# Side-chain preferences in a minibinder designed against CbpM

The target was the chaperone modulatory protein CbpM from Pseudomonas: MSVPLGMQELCQTVAIPAALLIEIVEHGIIDPSGRGPDTWQFDQQALITCRRAARLQRELEMEWSGIALALQLLDDLEQVRRENRQLKSQLGRFRSE

The starting design was a minibinder of 94 residues: GDSSETRRILFRLLAHIYRFFRRRRDRGEISDAAASKVELIEELIALFGDGSPGSDEWRDLAEQAEEAPDDSDDDDDFSDIFALLRVLLRILAS

Folding the sequences together gives this model.
Amino acid sequence: MSVPLGMQELCQTVAIPAALLIEIVEHGIIDPSGRGPDTWQFDQQALITCRRAARLQRELEMEWSGIALALQLLDDLEQVRRENRQLKSQLGRFRSE
Amino acid sequence: GDSSETRRILFRLLAHIYRFFRRRRDRGEISDAAASKVELIEELIALFGDGSPGSDEWRDLAEQAEEAPDDSDDDDDFSDIFALLRVLLRILAS
């Protein structure tokens, strides 16, 4: 699968209707380049986020503002975990000196 | 934003996560450990209805719920939902 993808290619790849993708974009969950649906281009991160958003919405049955917040929380958690691993590695280097 | 509006959305998210797990508990598709954690969350939601969010009692119960064992390591299908639950409990307990 080759990025960037147009709207039709993304919808086919994630297996969602175009109306759902438009809602995901309108709620700011993903941010394509381009001026409107006919010219939208989606990168690999947008594909991953879109799939995740669609799954969470199906499972939680929640409005898109709540799904957007949930995705932000997951991103923040992943960033904190990454930073924590980096700090532990740095502390291990100091101890072993 | 308004911290009050964000907090309302966070409580709604917690309620949706609770309903997701409750449905699975009702079908017998959840472990005893996860079911016990769901019961603690049920109490948290009840205390919110009494207007006590942010009280010492609420914070103690949220910490208890976060620390309770669950099967998050064994439940790959719902790893995002378990991660959300842990993050929400920590935020709301602070």

The site on CbpM was largely helical, with a hydrophobic surface formed by Leu56, Leu60, Met62, Leu69, Ala70, Leu73, Leu74 and Leu77. Its charged residues included Arg52, Arg55 and Arg81, along with Glu59 and, in the loop bearing Met62, Glu61. The binder faced it with helices 1 and 4.

All structures and outcomes were computed, by comparing predicted interfaces, and none was measured. Each design was made from, and judged against, the best sequence so far, termed the parent sequence.

## The binder helices facing target Glu59 and Leu60

The first design combined R12E, A62L and I81M. Binder Arg12 had formed a salt bridge with target Glu63, Ile81 had rested against target Glu59 and Leu60, and Ala62 had made no lasting contact. Predicted binding was greatly reduced. The binder could not be placed reliably, so no new contacts were available to distinguish the charge reversal from the other mutations.

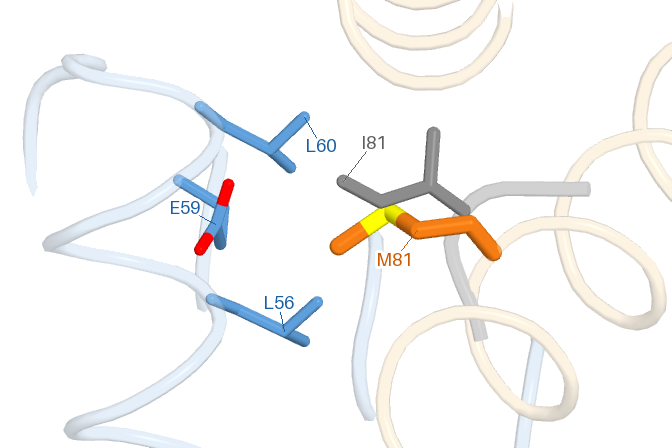
I81M beside target Leu56, Glu59 and Leu60, with the old side chain in gray, the new one in orange and target residues in blue. Each close-up shows one of several predicted models, with close polar atoms joined by dashes; some don't hold up in repeat predictions, and the text doesn't count them.

I17E, F78H and D80N followed. Binder Ile17 had grazed target Leu60, Phe78 had lacked a steady partner, and Asp80 had paired with target Arg52 while lying against Leu74. The modelled hold on the target was far looser, and no dependable complex emerged. Placing a charge near a leucine and removing a salt bridge were both plausible causes.

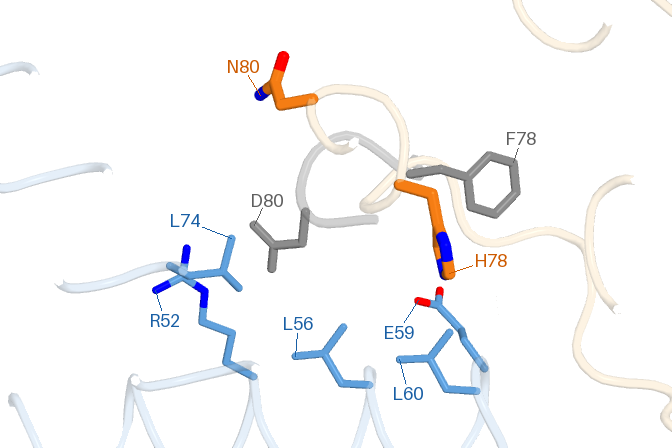
D80N and F78H, superposed on the parent pose, near target Arg52, Glu59 and Leu74.

R12L, F20Y and I81V altered the binder's salt bridge to target Glu63, the ring resting on target Glu59, and the isoleucine against Glu59 and Leu60. Predicted affinity came out behind that of the parent sequence. Leu12 only brushed target Met62, and although Tyr20 reached both Glu59 and Leu60, Val81 kept Leu60 alone. The shorter valine may have given up packing that tyrosine could not replace.

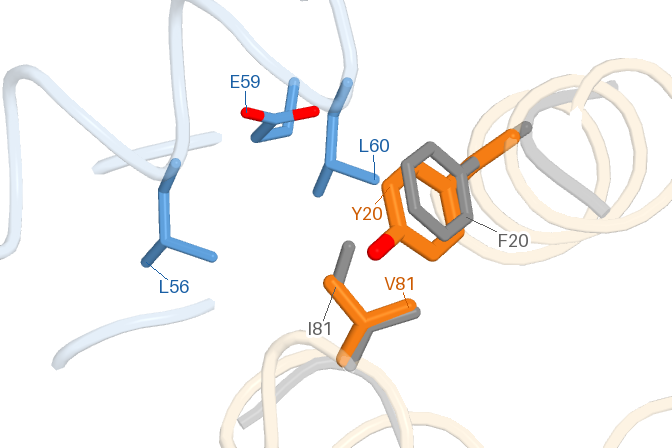
I81V and F20Y with target Leu56, Glu59 and Leu60.

The next design carried L10T, F20L and D77E. Binder Leu10 had contacted target Leu69, Phe20 had covered Glu59, and Asp77 had lightly touched Arg55 and Glu59. The binder was predicted to hold on much more loosely than the parent sequence. Its position was unresolved, although a loss of hydrophobic surface along helix 1 offered a possible explanation.

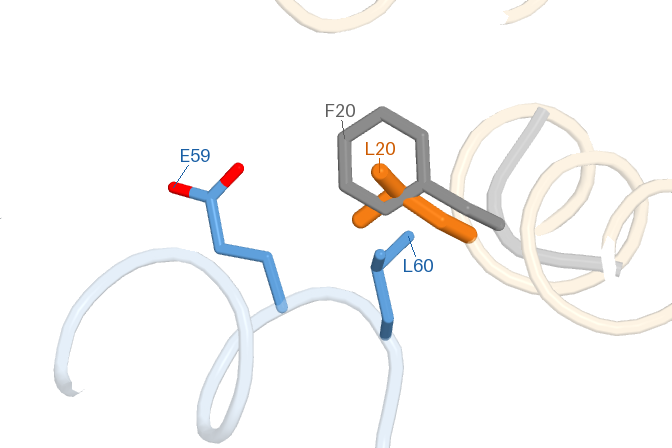
F20L with target Glu59 and Leu60.

## The target surface from Met62 to Leu73

L10F, R12E and L13M all lay in helix 1, where Leu10 had met target Leu69, Arg12 had paired with Glu63, and Leu13 had sat against Met62 and Ala70. Predicted binding was essentially unchanged. Phe10 additionally reached target Leu73, Met13 added Leu69 and Leu73, and Phe20 gained Leu60, whereas Glu12 had no stable partner and Ile9 lost Leu69. Broader hydrophobic coverage may have balanced the losses, and the mutations were not retained.

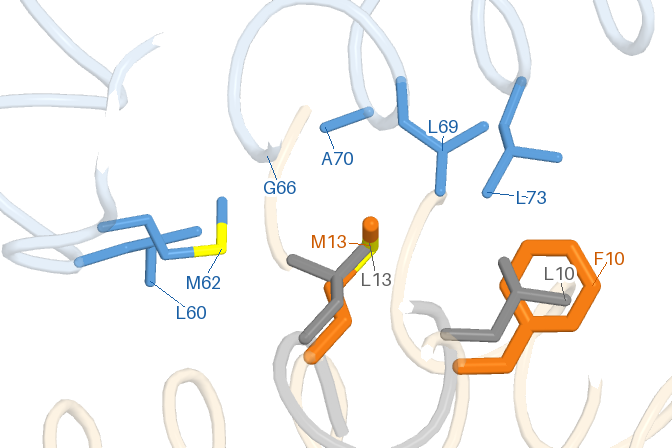
L13M and L10F with target Met62, Leu69, Ala70 and Leu73.

Among S4P, H16R and S36E, only the histidine mutation affected a contact: His16 had hydrogen-bonded to the backbone of target Leu60 and leaned on Met62. The computed hold was neither firmer nor looser, so the parent sequence stayed. Arg16 kept Met62 and bonded to the target Glu61 backbone, while binder Arg19 gained a salt bridge to Glu61 and Arg23 lost its bond to the Glu59 backbone. This suggested a roughly even exchange of polar contacts.

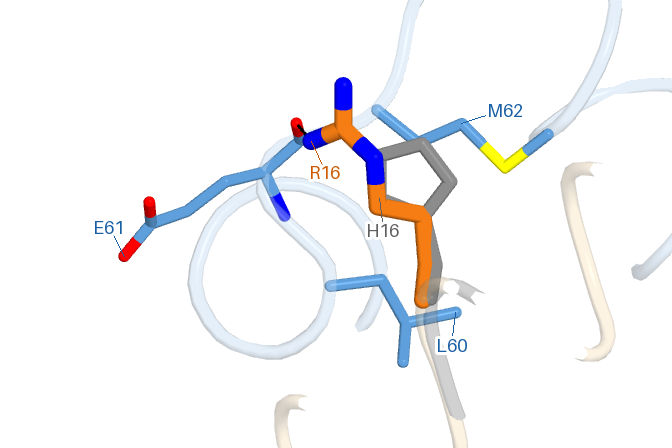
H16R with target Leu60, Glu61 and Met62.

I9R, I81S and L88Y replaced aliphatic binder residues. Ile9 had lain against target Leu69, Ile81 against Glu59 and Leu60, and Leu88 just within reach of Leu73. Predicted affinity fell far behind that of the parent sequence, with no well-defined bound arrangement. Arginine and serine were probably poor substitutes for side chains that had covered target leucines.

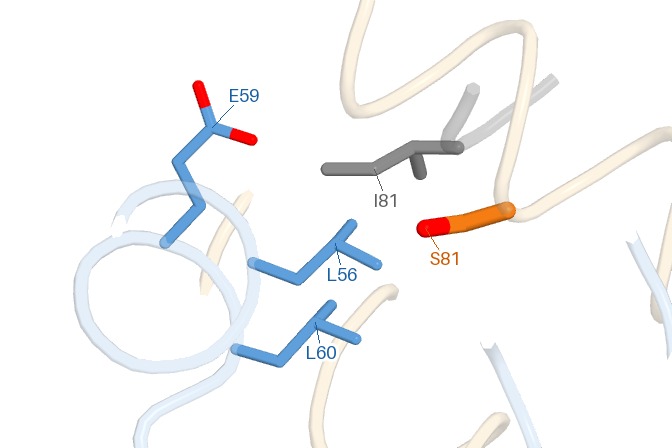
I81S, superposed on the parent pose, with target Leu56, Glu59 and Leu60.

H16L, I17M and I91L came next. Binder His16 had engaged the target Leu60 backbone and Met62, while Ile17 and Ile91 had skimmed Leu60 and Leu73, respectively. The design was expected to bind much more loosely, and its placement was uncertain. A leucine side chain cannot supply histidine's hydrogen bond, which may have contributed.

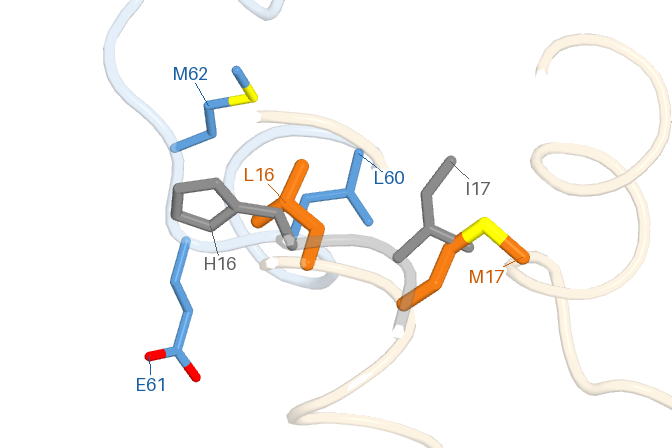
H16L and I17M, superposed on the parent pose, with target Leu60, Glu61 and Met62.

Another design combined I9A, R12E and D76E. Binder Ile9 had contacted target Leu69 and Arg12 had paired with Glu63, while the loop residue Asp76 had no regular partner. Predicted binding improved, and this design became the parent sequence. Ala9 only grazed target Leu69, Glu12 brushed Met62, and Glu76 remained free. These contacts did not explain the gain, but they suggested that the Glu63 salt bridge was dispensable.

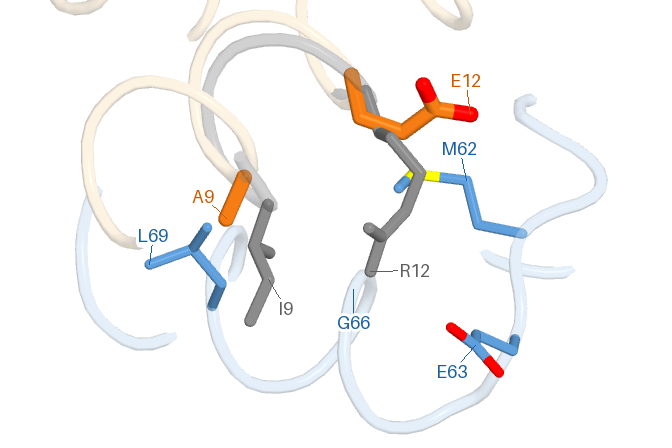
I9A and R12E with target Met62, Glu63, Gly66 and Leu69.

## The target loop and the edge at Arg81

H16R, D74Q and A83D were then introduced. Binder His16 had bonded to the target Leu60 backbone and touched Met62, Asp74 had made no steady contact, and Ala83 had scarcely reached target Leu74 and Leu77. The modelled hold was firmer, and all three mutations were carried forward.

Arg16 bonded to the target Glu61 backbone while keeping Met62. Asp83 lay against target Leu77 and formed a salt bridge with Arg81, and binder Phe78 settled onto target Glu59. Because H16R had earlier appeared in a design with no net change, the new salt bridge was a plausible contributor, particularly as target Arg81 also faced the like charge of binder Arg86. Its effect was not isolated.

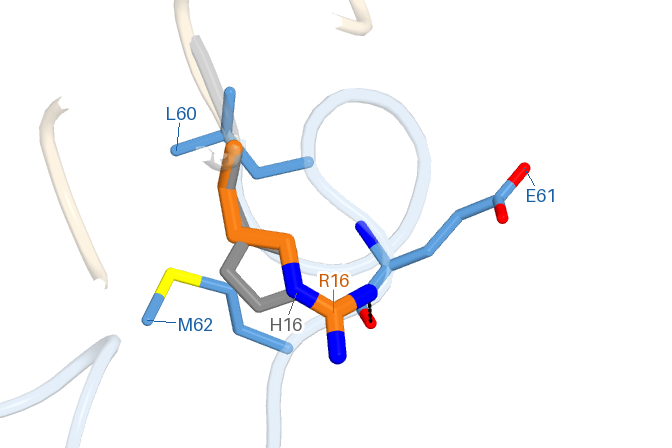
H16R beside target Leu60, Glu61 and Met62.

The reversion R16H was accompanied by S4P and P69V, both at binder positions without stable contacts. Arg16 had engaged the target Glu61 backbone and Met62. Computed affinity came out behind that of the parent sequence. His16 returned to the Leu60 backbone, binder Ile17 lost the packing it had by then acquired on Leu60, and Val87 gained target Leu73. Arginine may have suited this background better, although the accompanying mutations could also have been responsible.

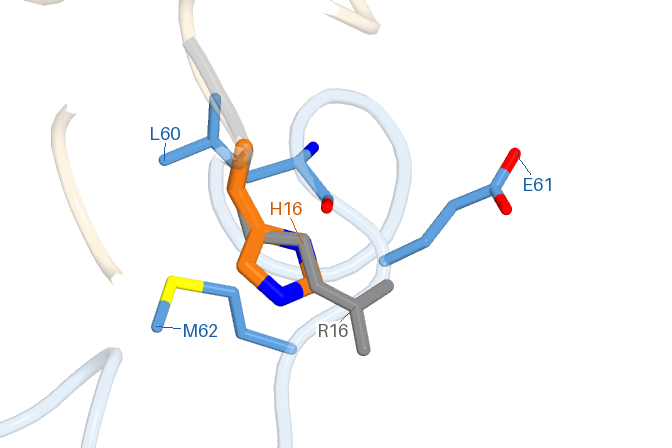
R16H with target Leu60, Glu61 and Met62.

## Binder helix 4 and the target leucines

In the design with D2I, I81M and I91V, the main contact altered was that of Ile81 with target Glu59 and Leu60; Asp2 had been free, and Ile91 had grazed Leu73. The binder was predicted to hold on more loosely. Met81 kept only Leu60, and Val91 had no lasting partner. Binder Arg16 and Arg19 gained bonds to the target Leu60 backbone, but Ile17, Arg23 and Asp77 lost contacts. Flexible methionine perhaps seated the helix differently from branched isoleucine.

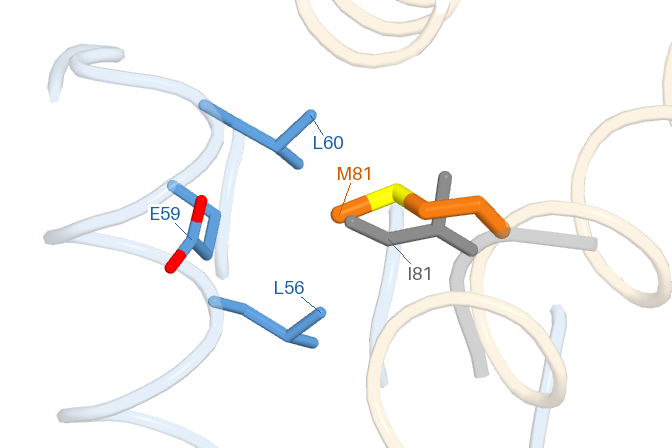
I81M with target Leu56, Glu59 and Leu60.

R16P, D83Y and L84Y changed both contacting helices. Arg16 had engaged target Glu61 and Met62, Asp83 had met Leu77 and Arg81, and Leu84 had nestled among Ala70, Leu73 and Leu74. Predicted binding dropped sharply, leaving no trustworthy model of the complex. Proline could have distorted helix 1, while the tyrosines removed a charge and may have crowded the leucine surface.

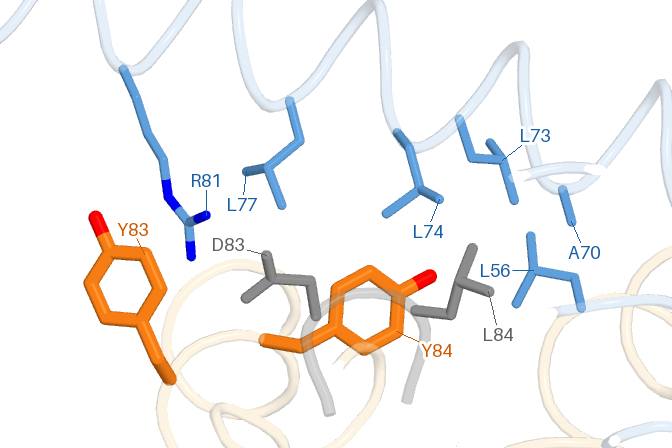
L84Y and D83Y, superposed on the parent pose, with target Ala70, Leu73, Leu74, Leu77 and Arg81.

F20K, I81R and L84M replaced the binder residues lying on target Glu59, on Glu59 and Leu60, and on Ala70, Leu73 and Leu74, respectively. The computed hold was far looser, and the binder found no reliable position. Although positive charges might seem suited to Glu59, the result suggested that this region preferred nonpolar packing against the glutamate's carbon chain and the neighbouring leucine.

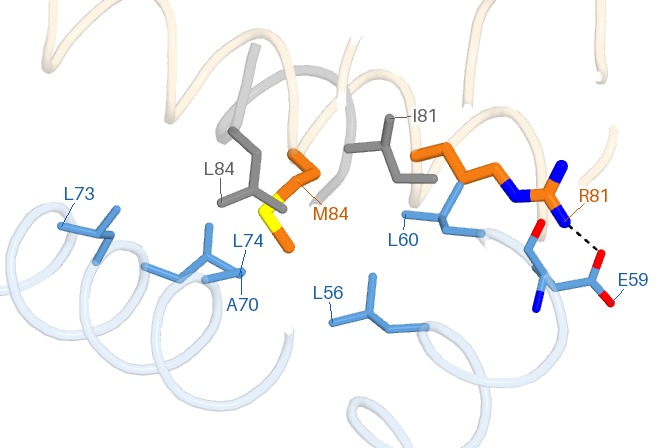
L84M and I81R with target Glu59, Leu60, Ala70, Leu73 and Leu74.

## Binder helix 1 and the periphery

S4P, S55P and R59Q fell in the binder's first helix, a loop and the third helix, at positions with no persistent target contact. Predicted affinity trailed that of the parent sequence. The new residues also stayed off the target, yet binder Leu10, Ile17 and Arg23 lost contacts while Arg16, Arg19 and Asp80 gained others. Any effect was presumably indirect, perhaps through the binder's backbone shape.

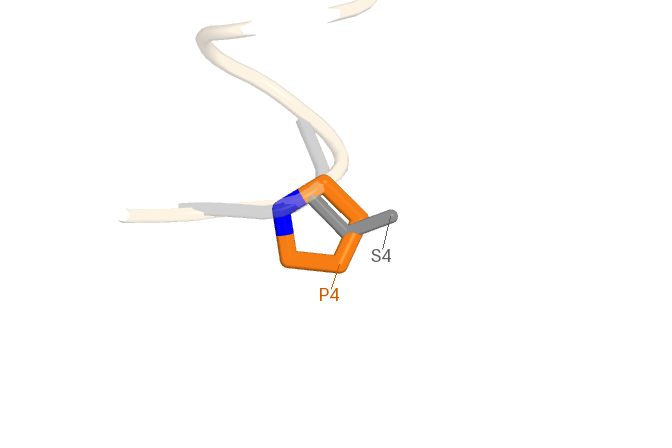
S4P, with no target residue near enough to be drawn.

R16E, I17L and D77G followed. Binder Arg16 had engaged target Glu61 and Met62, Ile17 had rested on Leu60, and Asp77 had made a backbone hydrogen bond to Arg55. The design was expected to hold on far more loosely, and its contacts could not be assigned. Glutamate cannot donate arginine's hydrogen bond and may have been repelled by the acidic target loop, while glycine could have loosened the binder's own loop.

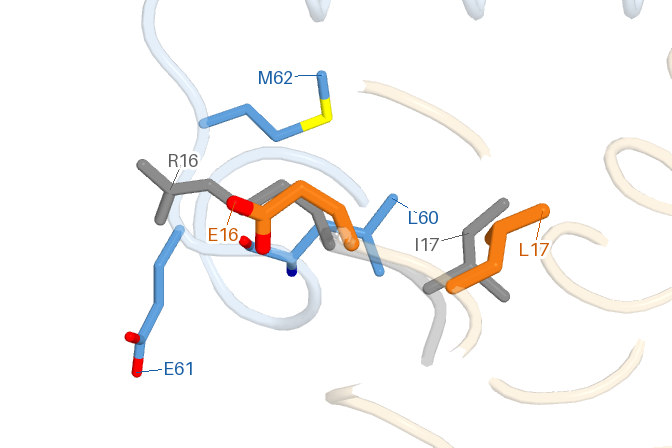
R16E and I17L with target Leu60, Glu61 and Met62.

The next mutations were L10I, R16V and I91M. Binder Leu10 had spanned target Leu69 and Leu73, Arg16 had met Glu61 and Met62, and Ile91 had brushed Leu73. Modelled binding was greatly reduced. Ile10 lost steady contact, Val16 lay against Leu60 and Met62 without a hydrogen bond, and binder Arg23 and Asp77 lost their bonds too. New packing of Met91 on target Leu73 and Phe20 on Leu60 apparently could not compensate.

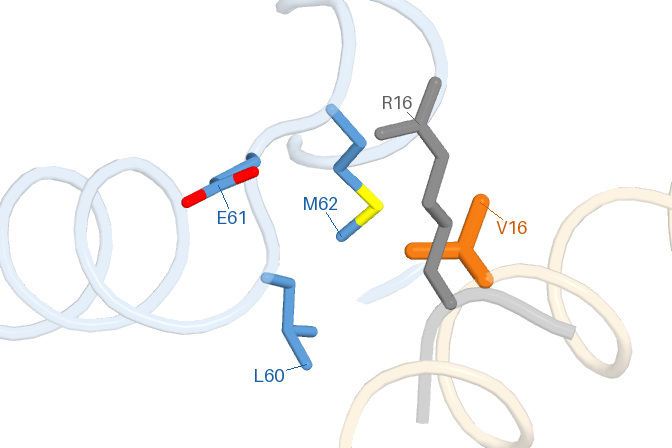
R16V with target Leu60, Glu61 and Met62.

## The binder surface facing target Arg52 and Arg55

D77E, D80Q and L84N altered helix 4 and the preceding loop. Asp77 had bonded to target Arg55, Asp80 had met Arg52 and Leu74, and Leu84 had covered Ala70, Leu73 and Leu74. The predicted hold was much looser, with no clear binding geometry. Likely costs were the loss of the charge facing Arg52 and the placement of a polar amide among the target leucines.

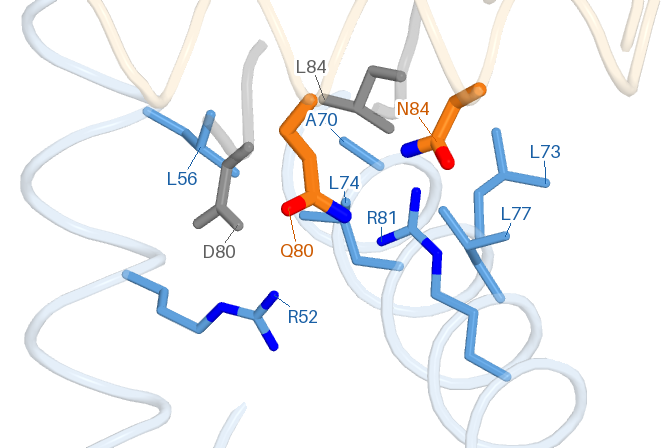
L84N and D80Q, superposed on the parent pose, with target Arg52, Ala70, Leu73 and Leu74.

F78L, D80A and I81Y affected the same region. Binder Phe78 had leaned on target Glu59, Asp80 had engaged Arg52 and Leu74, and Ile81 had contacted Glu59 and Leu60. Predicted affinity came out behind that of the parent sequence. Tyr81 added target Leu56 and a hydrogen bond to Glu59, and binder Leu13 and Leu88 gained packing, but Leu78 disengaged and Ala80 kept only Leu74. Losing the salt bridge and the Phe78 contact may have outweighed these additions.

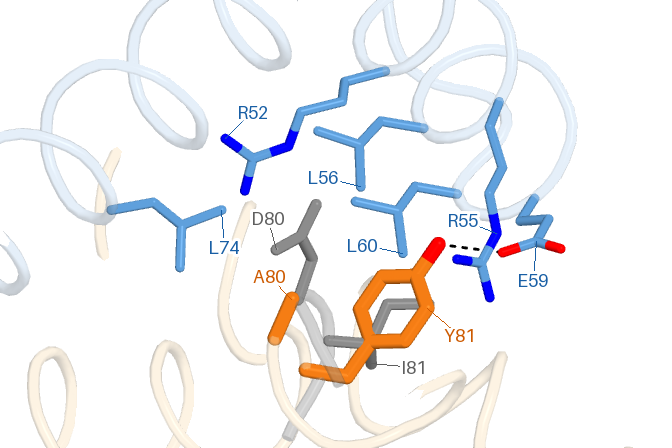
I81Y and D80A with target Arg52, Leu56, Glu59, Leu60 and Leu74.

## The interface as a whole

The best design carried I9A, R12E, H16R, D74Q, D76E and A83D. It had a confidently modelled interface and was predicted to bind better than the starting design.

Its sequence was: GDSSETRRALFELLARIYRFFRRRRDRGEISDAAASKVELIEELIALFGDGSPGSDEWRDLAEQAEEAPDDSDQDEDFSDIFDLLRVLLRILAS

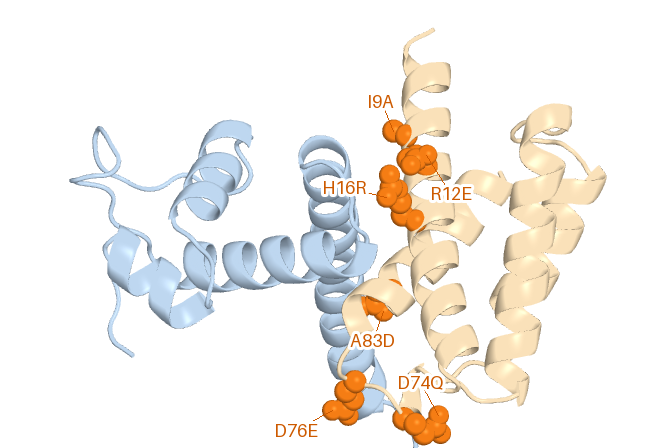
The final complex, with the target in pale blue, the binder in pale orange and side chains differing from the start as orange spheres.

Because mutations were always made together, preferences at single positions remained inferences. The predictions favored a hydrophobic centre on the binder, with Leu10, Leu13, Leu84 and Val87 covering the target from Met62 to Leu77, and Ile17, Phe20, Phe78 and Ile81 gathered around target Glu59 and Leu60. Every design that replaced Ile17, Phe20, Ile81 or Leu84 fared worse, even with similar side chains, whereas Phe10 and Met13 were tolerated together.

Around this centre, the predictions favored aspartates at binder positions 80 and 83, facing target Arg52 and Arg81, and retention of Asp77 beside target Arg55. They also favored hydrogen-bond donors directed at the target backbone, supplied by Arg23 and by arginine or histidine at position 16, with arginine present in the best design. Neither a large side chain at position 9 nor a positive charge at position 12 appeared necessary. The predictions argued against charged or small polar residues in the hydrophobic centre, against aliphatic, acidic or proline replacements at position 16, and against giving up the polar contacts at positions 16 and 80 for extra packing.